A nanobody against a Campylobacterota toxin

The starting design was a 121-residue nanobody modelled against the toxin component of a Campylobacterota toxin-antitoxin system. All three of its binding loops, the CDRs, rested on a largely helical, acidic patch. Every structure and binding outcome described here was computed, not measured.

Target sequence: MEKRVAHYNLQSIKDFISGGKYFITRTARVDYVNLGFDDDEVIEIIMSLVHQDLYKSMTTYSDNKIWQDVYHKRVNNLELYIKLQMTSEAIVISFKERT

Starting design: QWQLVESGGGLVQAGGSLRLSCTASGRYPGASSMGWYRQTAGNEREWVAFIRFDGDADYADSVKGRFTISRDNAKNTVYLQMNSLKPEDTAVYYCARVRIIRGGGVEASYWGQGTPVTVSS

Co-folded model of the target and the binder:
Amino acid sequence: MEKRVAHYNLQSIKDFISGGKYFITRTARVDYVNLGFDDDEVIEIIMSLVHQDLYKSMTTYSDNKIWQDVYHKRVNNLELYIKLQMTSEAIVISFKERT
Amino acid sequence: QWQLVESGGGLVQAGGSLRLSCTASGRYPGASSMGWYRQTAGNEREWVAFIRFDGDADYADSVKGRFTISRDNAKNTVYLQMNSLKPEDTAVYYCARVRIIRGGGVEASYWGQGTPVTVSS
Repeated sequence: MEKRVAHYNLQSIKDFISGGKYFITRTARVDYVNLGFDDDEVIEIIMSLVHQDLYKSMTTYSDNKIWQDVYHKRVNNLELYIKLQMTSEAIVISFKERT
Repeated sequence: QWQLVESGGGLVQAGGSLRLSCTASGRYPGASSMGWYRQTAGNEREWVAFIRFDGDADYADSVKGRFTISRDNAKNTVYLQMNSLKPEDTAVYYCARVRIIRGGGVEASYWGQGTPVTVSS
């Protein structure tokens, strides 16, 4: 399922991240390391997101009750695909270059 | 590991201007927030200005209105334009990479070697 509005409040995601209550998936980390980002830069980019950067929200394939918010962000010459989820913590699900 | 290299320091008379540069070598893409700090003899380094990778900037009250921080991300370079310089601006100026810390503040995580600025009366 997809929708064109955020499922999670972006400021709540940011508050979790600044509070240290976040997790980065291994897949997201591998992808942004390959792009040349370190962890501090990824946090900086996520903290720079605004509502207008939202592309869509979508449910996971395995569980259509779990929503993930997709943001697009341009950083220098890279167009980024950033997928975020929030539970008891913020989760960086994807952080990769858009095709 | 990347390096921060400052330049543009020197001797200037009060009321004059200088432009400091800080180039980060060996990195792309650059998404780091950057800051300028300064240090006088016998004192701790004090924050001067900070700029996010998207250009949002903030300044210490003592320099607000006189100093402008800017960045050119294509060159991995941050600038500090210093106008209306005063003798109390005399210091070694350090470029630093800053990171967001718990509670939304920033801290310097890596420093350049510094560039001395002397403002004569």

Numbering runs sequentially along each chain, not by an antibody scheme, and residues belong to the binder unless labelled as target. R27, R52 and R97 formed salt bridges with target E41, E44 and D38, respectively. A31 and F53 lay against target I45, while the backbone of G103 hydrogen-bonded to that of target S18.

The first design carried S33V in CDR1, replacing a serine hydrogen-bonded to target E44. With this mutation, predicted binding went down sharply. The binder could not be placed reliably, suggesting that the starting interface depended on that bond. The starting design remained the current lead.

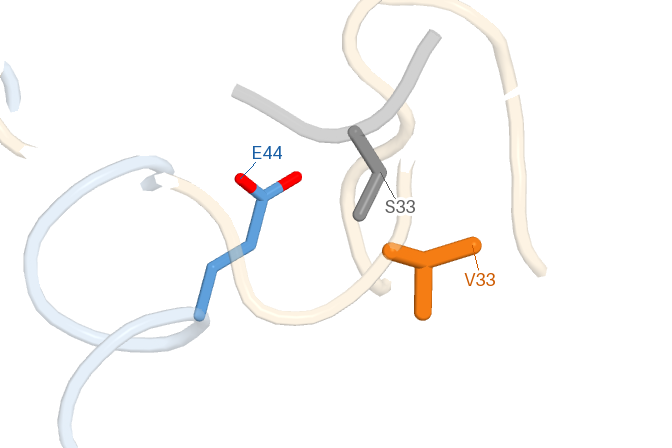
S33V beside target E44, with the old side chain gray, the new one orange and target residues blue. Here and below, any dashes link polar atoms that lie close in one sampled model; a bond that most other predictions lack is treated as absent in the text.

The next design combined P29L and G30L in CDR1 with I100M and V106Y in CDR3. P29 had rested on target F37, G30 had grazed target E41 and N76, I100 had met target E44 and M47, and V106 had lacked a steady partner. Together the mutations strengthened predicted binding, and all four were carried forward. L29 only brushed target E41, but L30 covered target G36 and F37, and M100 reached target I17, S18, I43 and M47. Y106 hydrogen-bonded to target E44, and S32 to target E41. Larger side chains probably filled out the interface, though none could be credited alone.

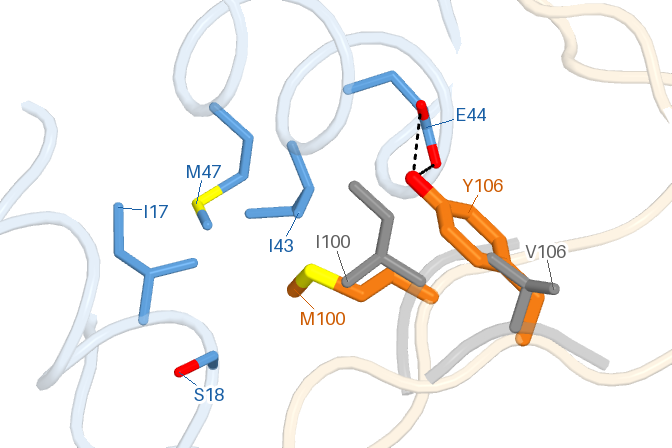
I100M and V106Y with target I17, S18, I43, E44 and M47.

R102N changed a CDR3 arginine that lay against target G19 and hydrogen-bonded to its backbone. The modelled interface was plausibly as stable as before, and the current lead stayed. N102 merely skimmed target S18, G19 and G20, so the arginine's contact appeared dispensable.

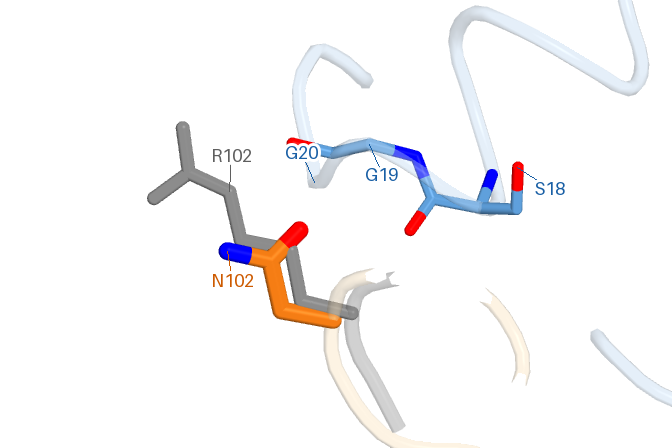
R102N with target S18, G19 and G20.

S32H replaced a CDR1 serine that hydrogen-bonded to target E41 through both backbone and side chain. Once it was introduced, the computed interaction weakened greatly. No dependable pose emerged, perhaps because the ring fitted poorly where a small hydroxyl had sat.

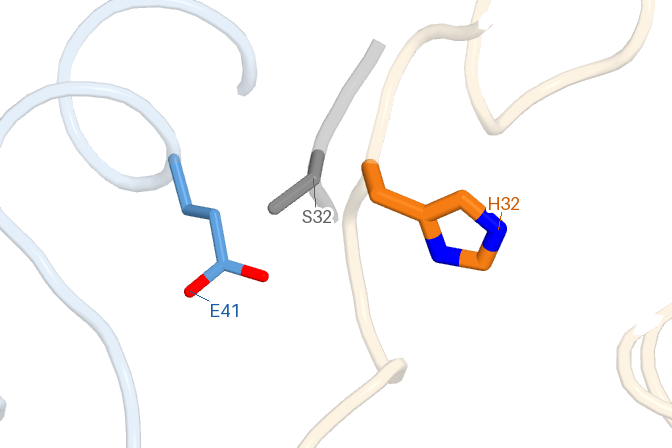
S32H with target E41.

F53H altered the CDR2 ring nestled against target E44, I45, S48 and V75. Predicted binding fell steeply. The binder shifted, with H53 touching target Y22 and hydrogen-bonding to its backbone. R27 lost its salt bridges to target D38 and E41, and M100 left target I43. A polar ring probably suited the partly hydrophobic site poorly.

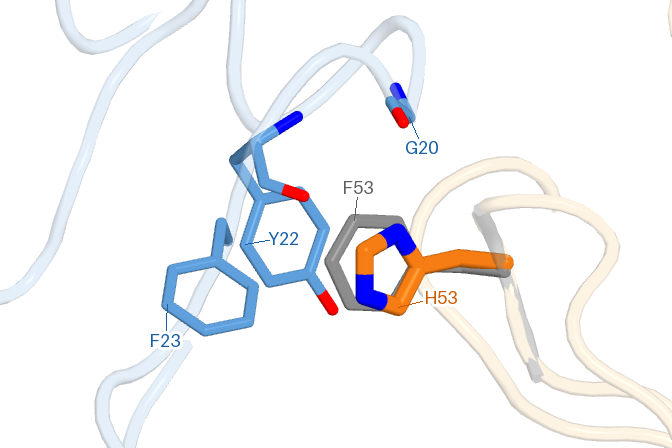
F53H with target G20, Y22 and F23, the old binder overlaid on the new pose.

F53Q exchanged the same phenylalanine for a flexible amide. Its effect was to weaken predicted binding severely. No convincing placement was found, again suggesting that target I45 and V75 needed a nonpolar partner.

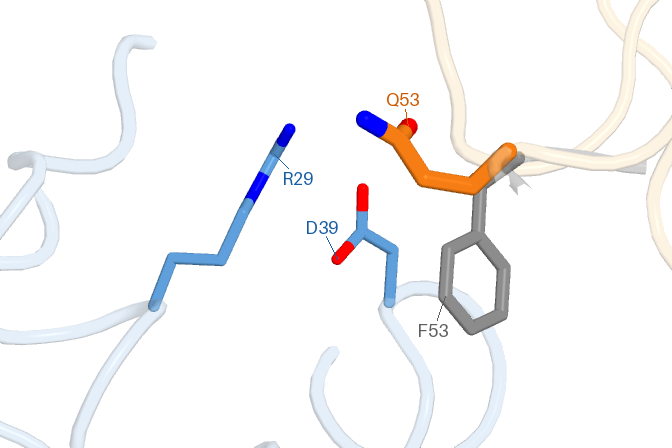
F53Q with target R29 and D39, the old binder overlaid on the new pose.

I101S replaced a CDR3 isoleucine that only grazed target S18. The interface was predicted to be about as stable as before, and the mutation was not kept. Serine made similarly faint contact. M100 lost target I43 and R102 lost target G19, apparently at little cost.

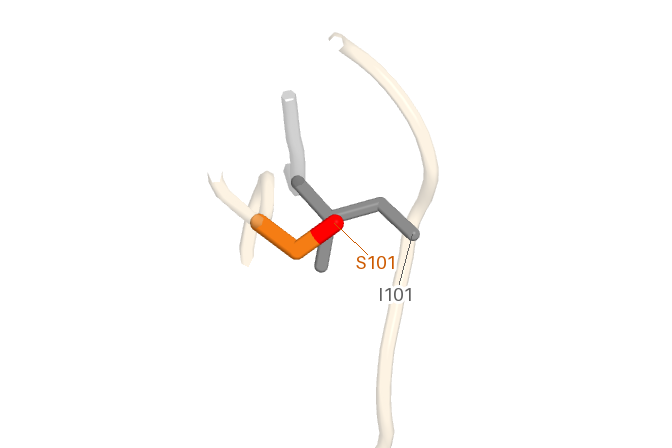
I101S, with no target residue close enough to draw.

M100V shortened the side chain spanning target I17, S18, I43 and M47. With valine in place, the modelled interaction weakened. V100 scarcely reached target E44, so a short, branched residue probably could not cover this largely hydrophobic surface.

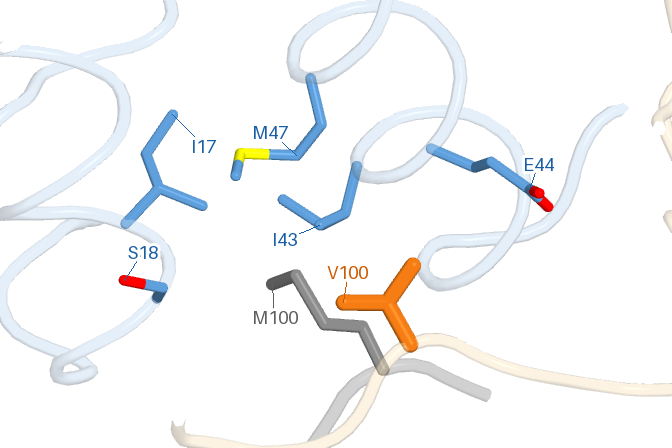
M100V with target I17, S18, I43, E44 and M47.

V98L enlarged a CDR3 residue with no steady target contact. Predicted binding went up, and this design became the current lead. L98 also lacked a steady partner, while M100 gained target E44 and lost target I17, S18 and I43. These contacts did not explain the gain, although a change in loop shape was possible.

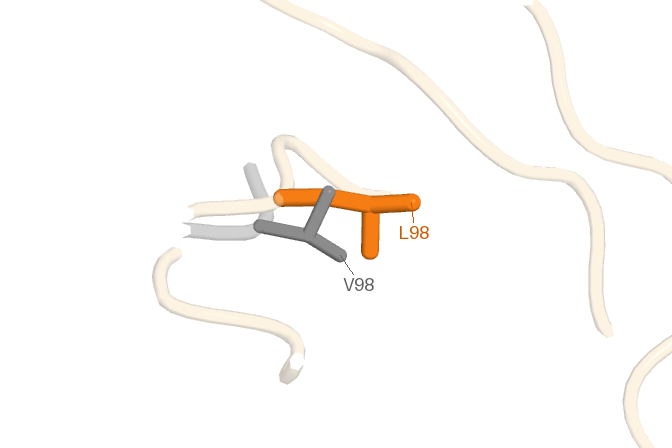
V98L, with no target residue close enough to draw.

F53D put a carboxylate in place of the ring lying on target E44, I45, S48 and V75. The mutation greatly weakened expected binding. There was no reliable pose. As with histidine and glutamine, lost nonpolar packing was the likely cause, here perhaps compounded by repulsion from target E44.

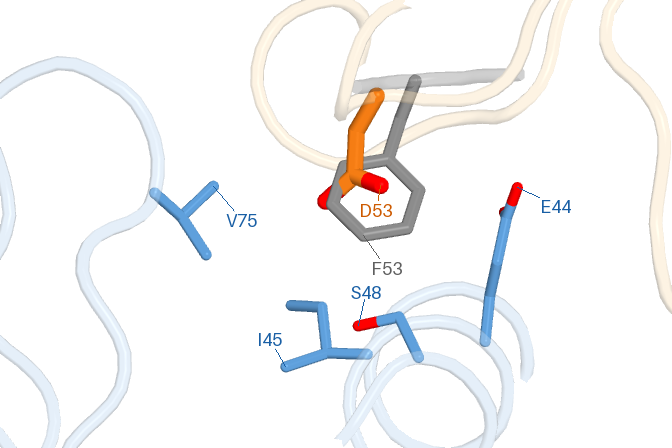
F53D with target E44, I45, S48 and V75.

Y106G removed the side chain that leaned on target E44 and hydrogen-bonded to it. The modelled interface was plausibly far less stable. The binder found no well-defined position, possibly because glycine both gave up those contacts and loosened CDR3.

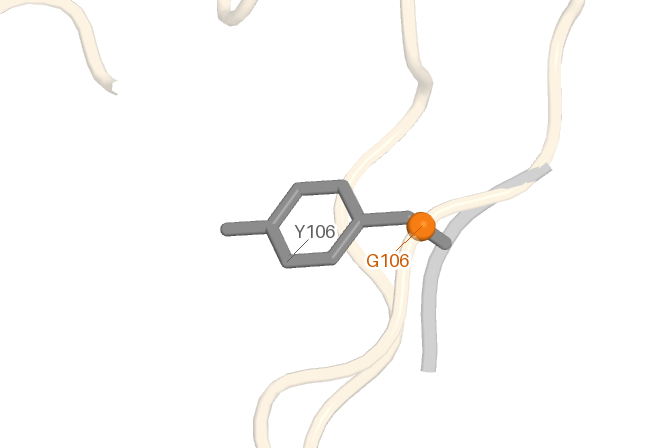
Y106G, the old binder overlaid on the new pose, with no target residue close enough to draw.

Another design combined L30K, A31M, R52L and G103Y across the three loops. The backbones of L30, A31 and G103 had bonded to target N76, E41 and S18, respectively. A31 had also fitted against target F37, E41 and I45, while R52 had brushed target S48. Once these mutations were introduced, the predicted interaction weakened drastically. No trustworthy pose remained. Crowding at position 31 was one possible cause, but the effects could not be separated.

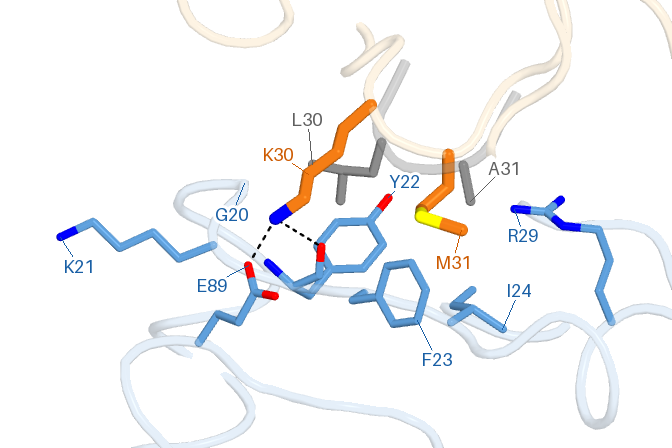
A31M and L30K with target residues including G20 through I24, the old binder overlaid on the new pose.

R97P replaced the CDR3 arginine paired with target D38. Computed binding dropped a long way. Proline made no steady contact, and M100 traded target E44 for target S18 and I43. Losing the charge pair probably mattered, and proline may also have distorted the base of the loop.

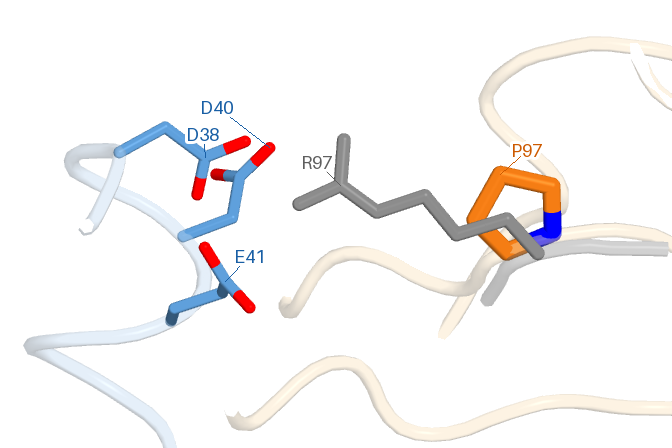
R97P with target D38, D40 and E41.

S33V was then made in the current lead, where serine still hydrogen-bonded to target E44. The mutation strengthened predicted binding and was carried forward. V33 packed against target E44, R97 added a salt bridge to target E41, L30 exchanged its bond to target N76 for contact with target G36, M100 moved from target E44 to target S18, and A31 lost target F37. Y106, absent from the starting design, now also hydrogen-bonded to target E44, which may have made the serine hydroxyl expendable.

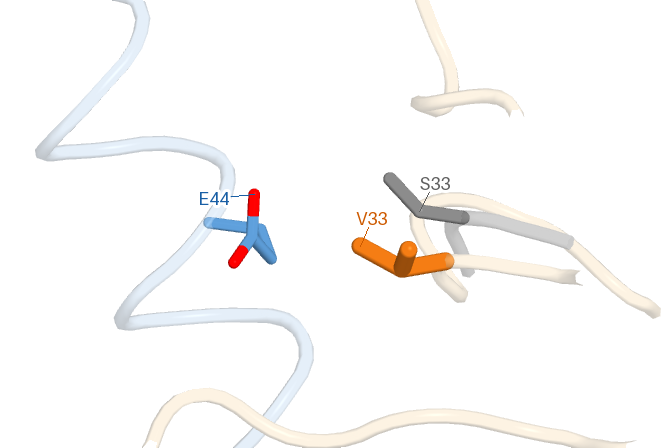
S33V with target E44.

On this background, S32H again replaced the serine holding target E41 by backbone and side chain. The modelled interface was plausibly less stable, and the mutation was set aside. H32 touched and hydrogen-bonded to target E41, but the backbone bond disappeared, as did the salt bridges from R27 and R97 to that glutamate. The bulkier ring seemed to disturb a shared network.

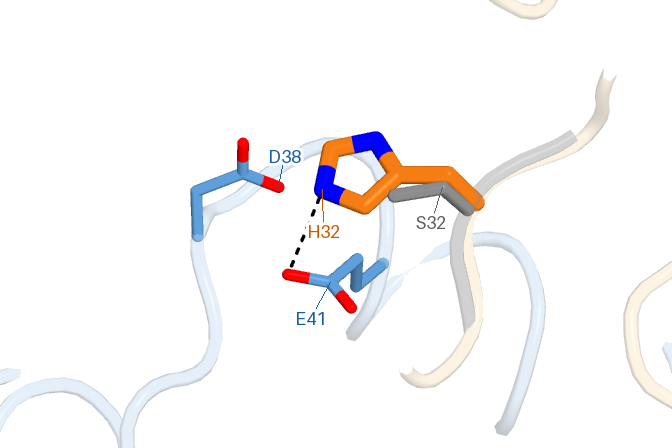
S32H with target D38 and E41.

Y106R exchanged the tyrosine bonded to target E44 for a positively charged residue. The predicted interaction persisted essentially unaltered, and tyrosine was retained. R106 formed a salt bridge with target E44, R97 gained one with target D40, and R27 packed against target D38. Either long side chain could apparently supply the support that glycine could not.

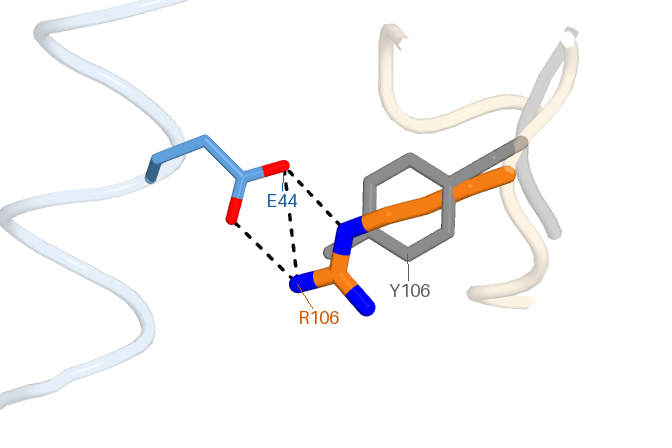
Y106R with target E44.

The best design overall carried P29L, G30L, S33V, V98L, I100M and V106Y. It had a confidently modelled interface and was predicted to bind far better than the starting design.

Final design: QWQLVESGGGLVQAGGSLRLSCTASGRYLLASVMGWYRQTAGNEREWVAFIRFDGDADYADSVKGRFTISRDNAKNTVYLQMNSLKPEDTAVYYCARLRMIRGGGYEASYWGQGTPVTVSS

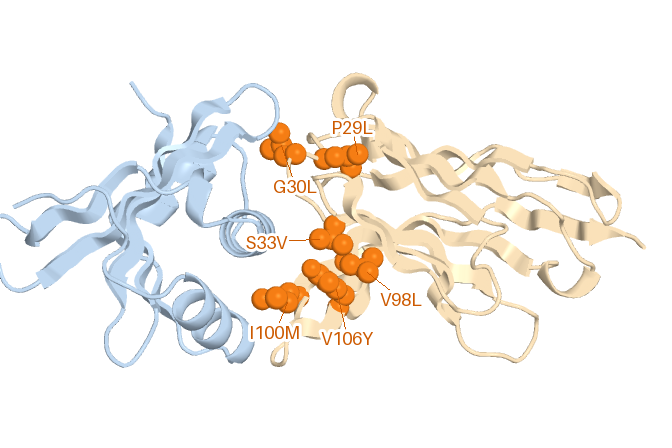
The final complex, with the target pale blue, the binder pale orange and side chains that differ from the start as orange spheres.

Overall, the predictions favored a binder that met this target's acids with charges and hydrogen bonds while covering the nonpolar surface beside them. That meant arginines at 27 and 97 facing target D38 and E41, a small serine at 32, and tyrosine or arginine at 106 facing target E44. Packing was best served by phenylalanine at 53 against target I45 and V75, and by a long hydrophobic residue such as methionine at 100. Leucine was preferred at 98, and valine at 33 only after other mutations were in place, while positions 101 and 102 tolerated smaller polar residues. The changes to avoid were polar or acidic residues at 53, histidine at 32, proline at 97, valine at 100 and glycine at 106.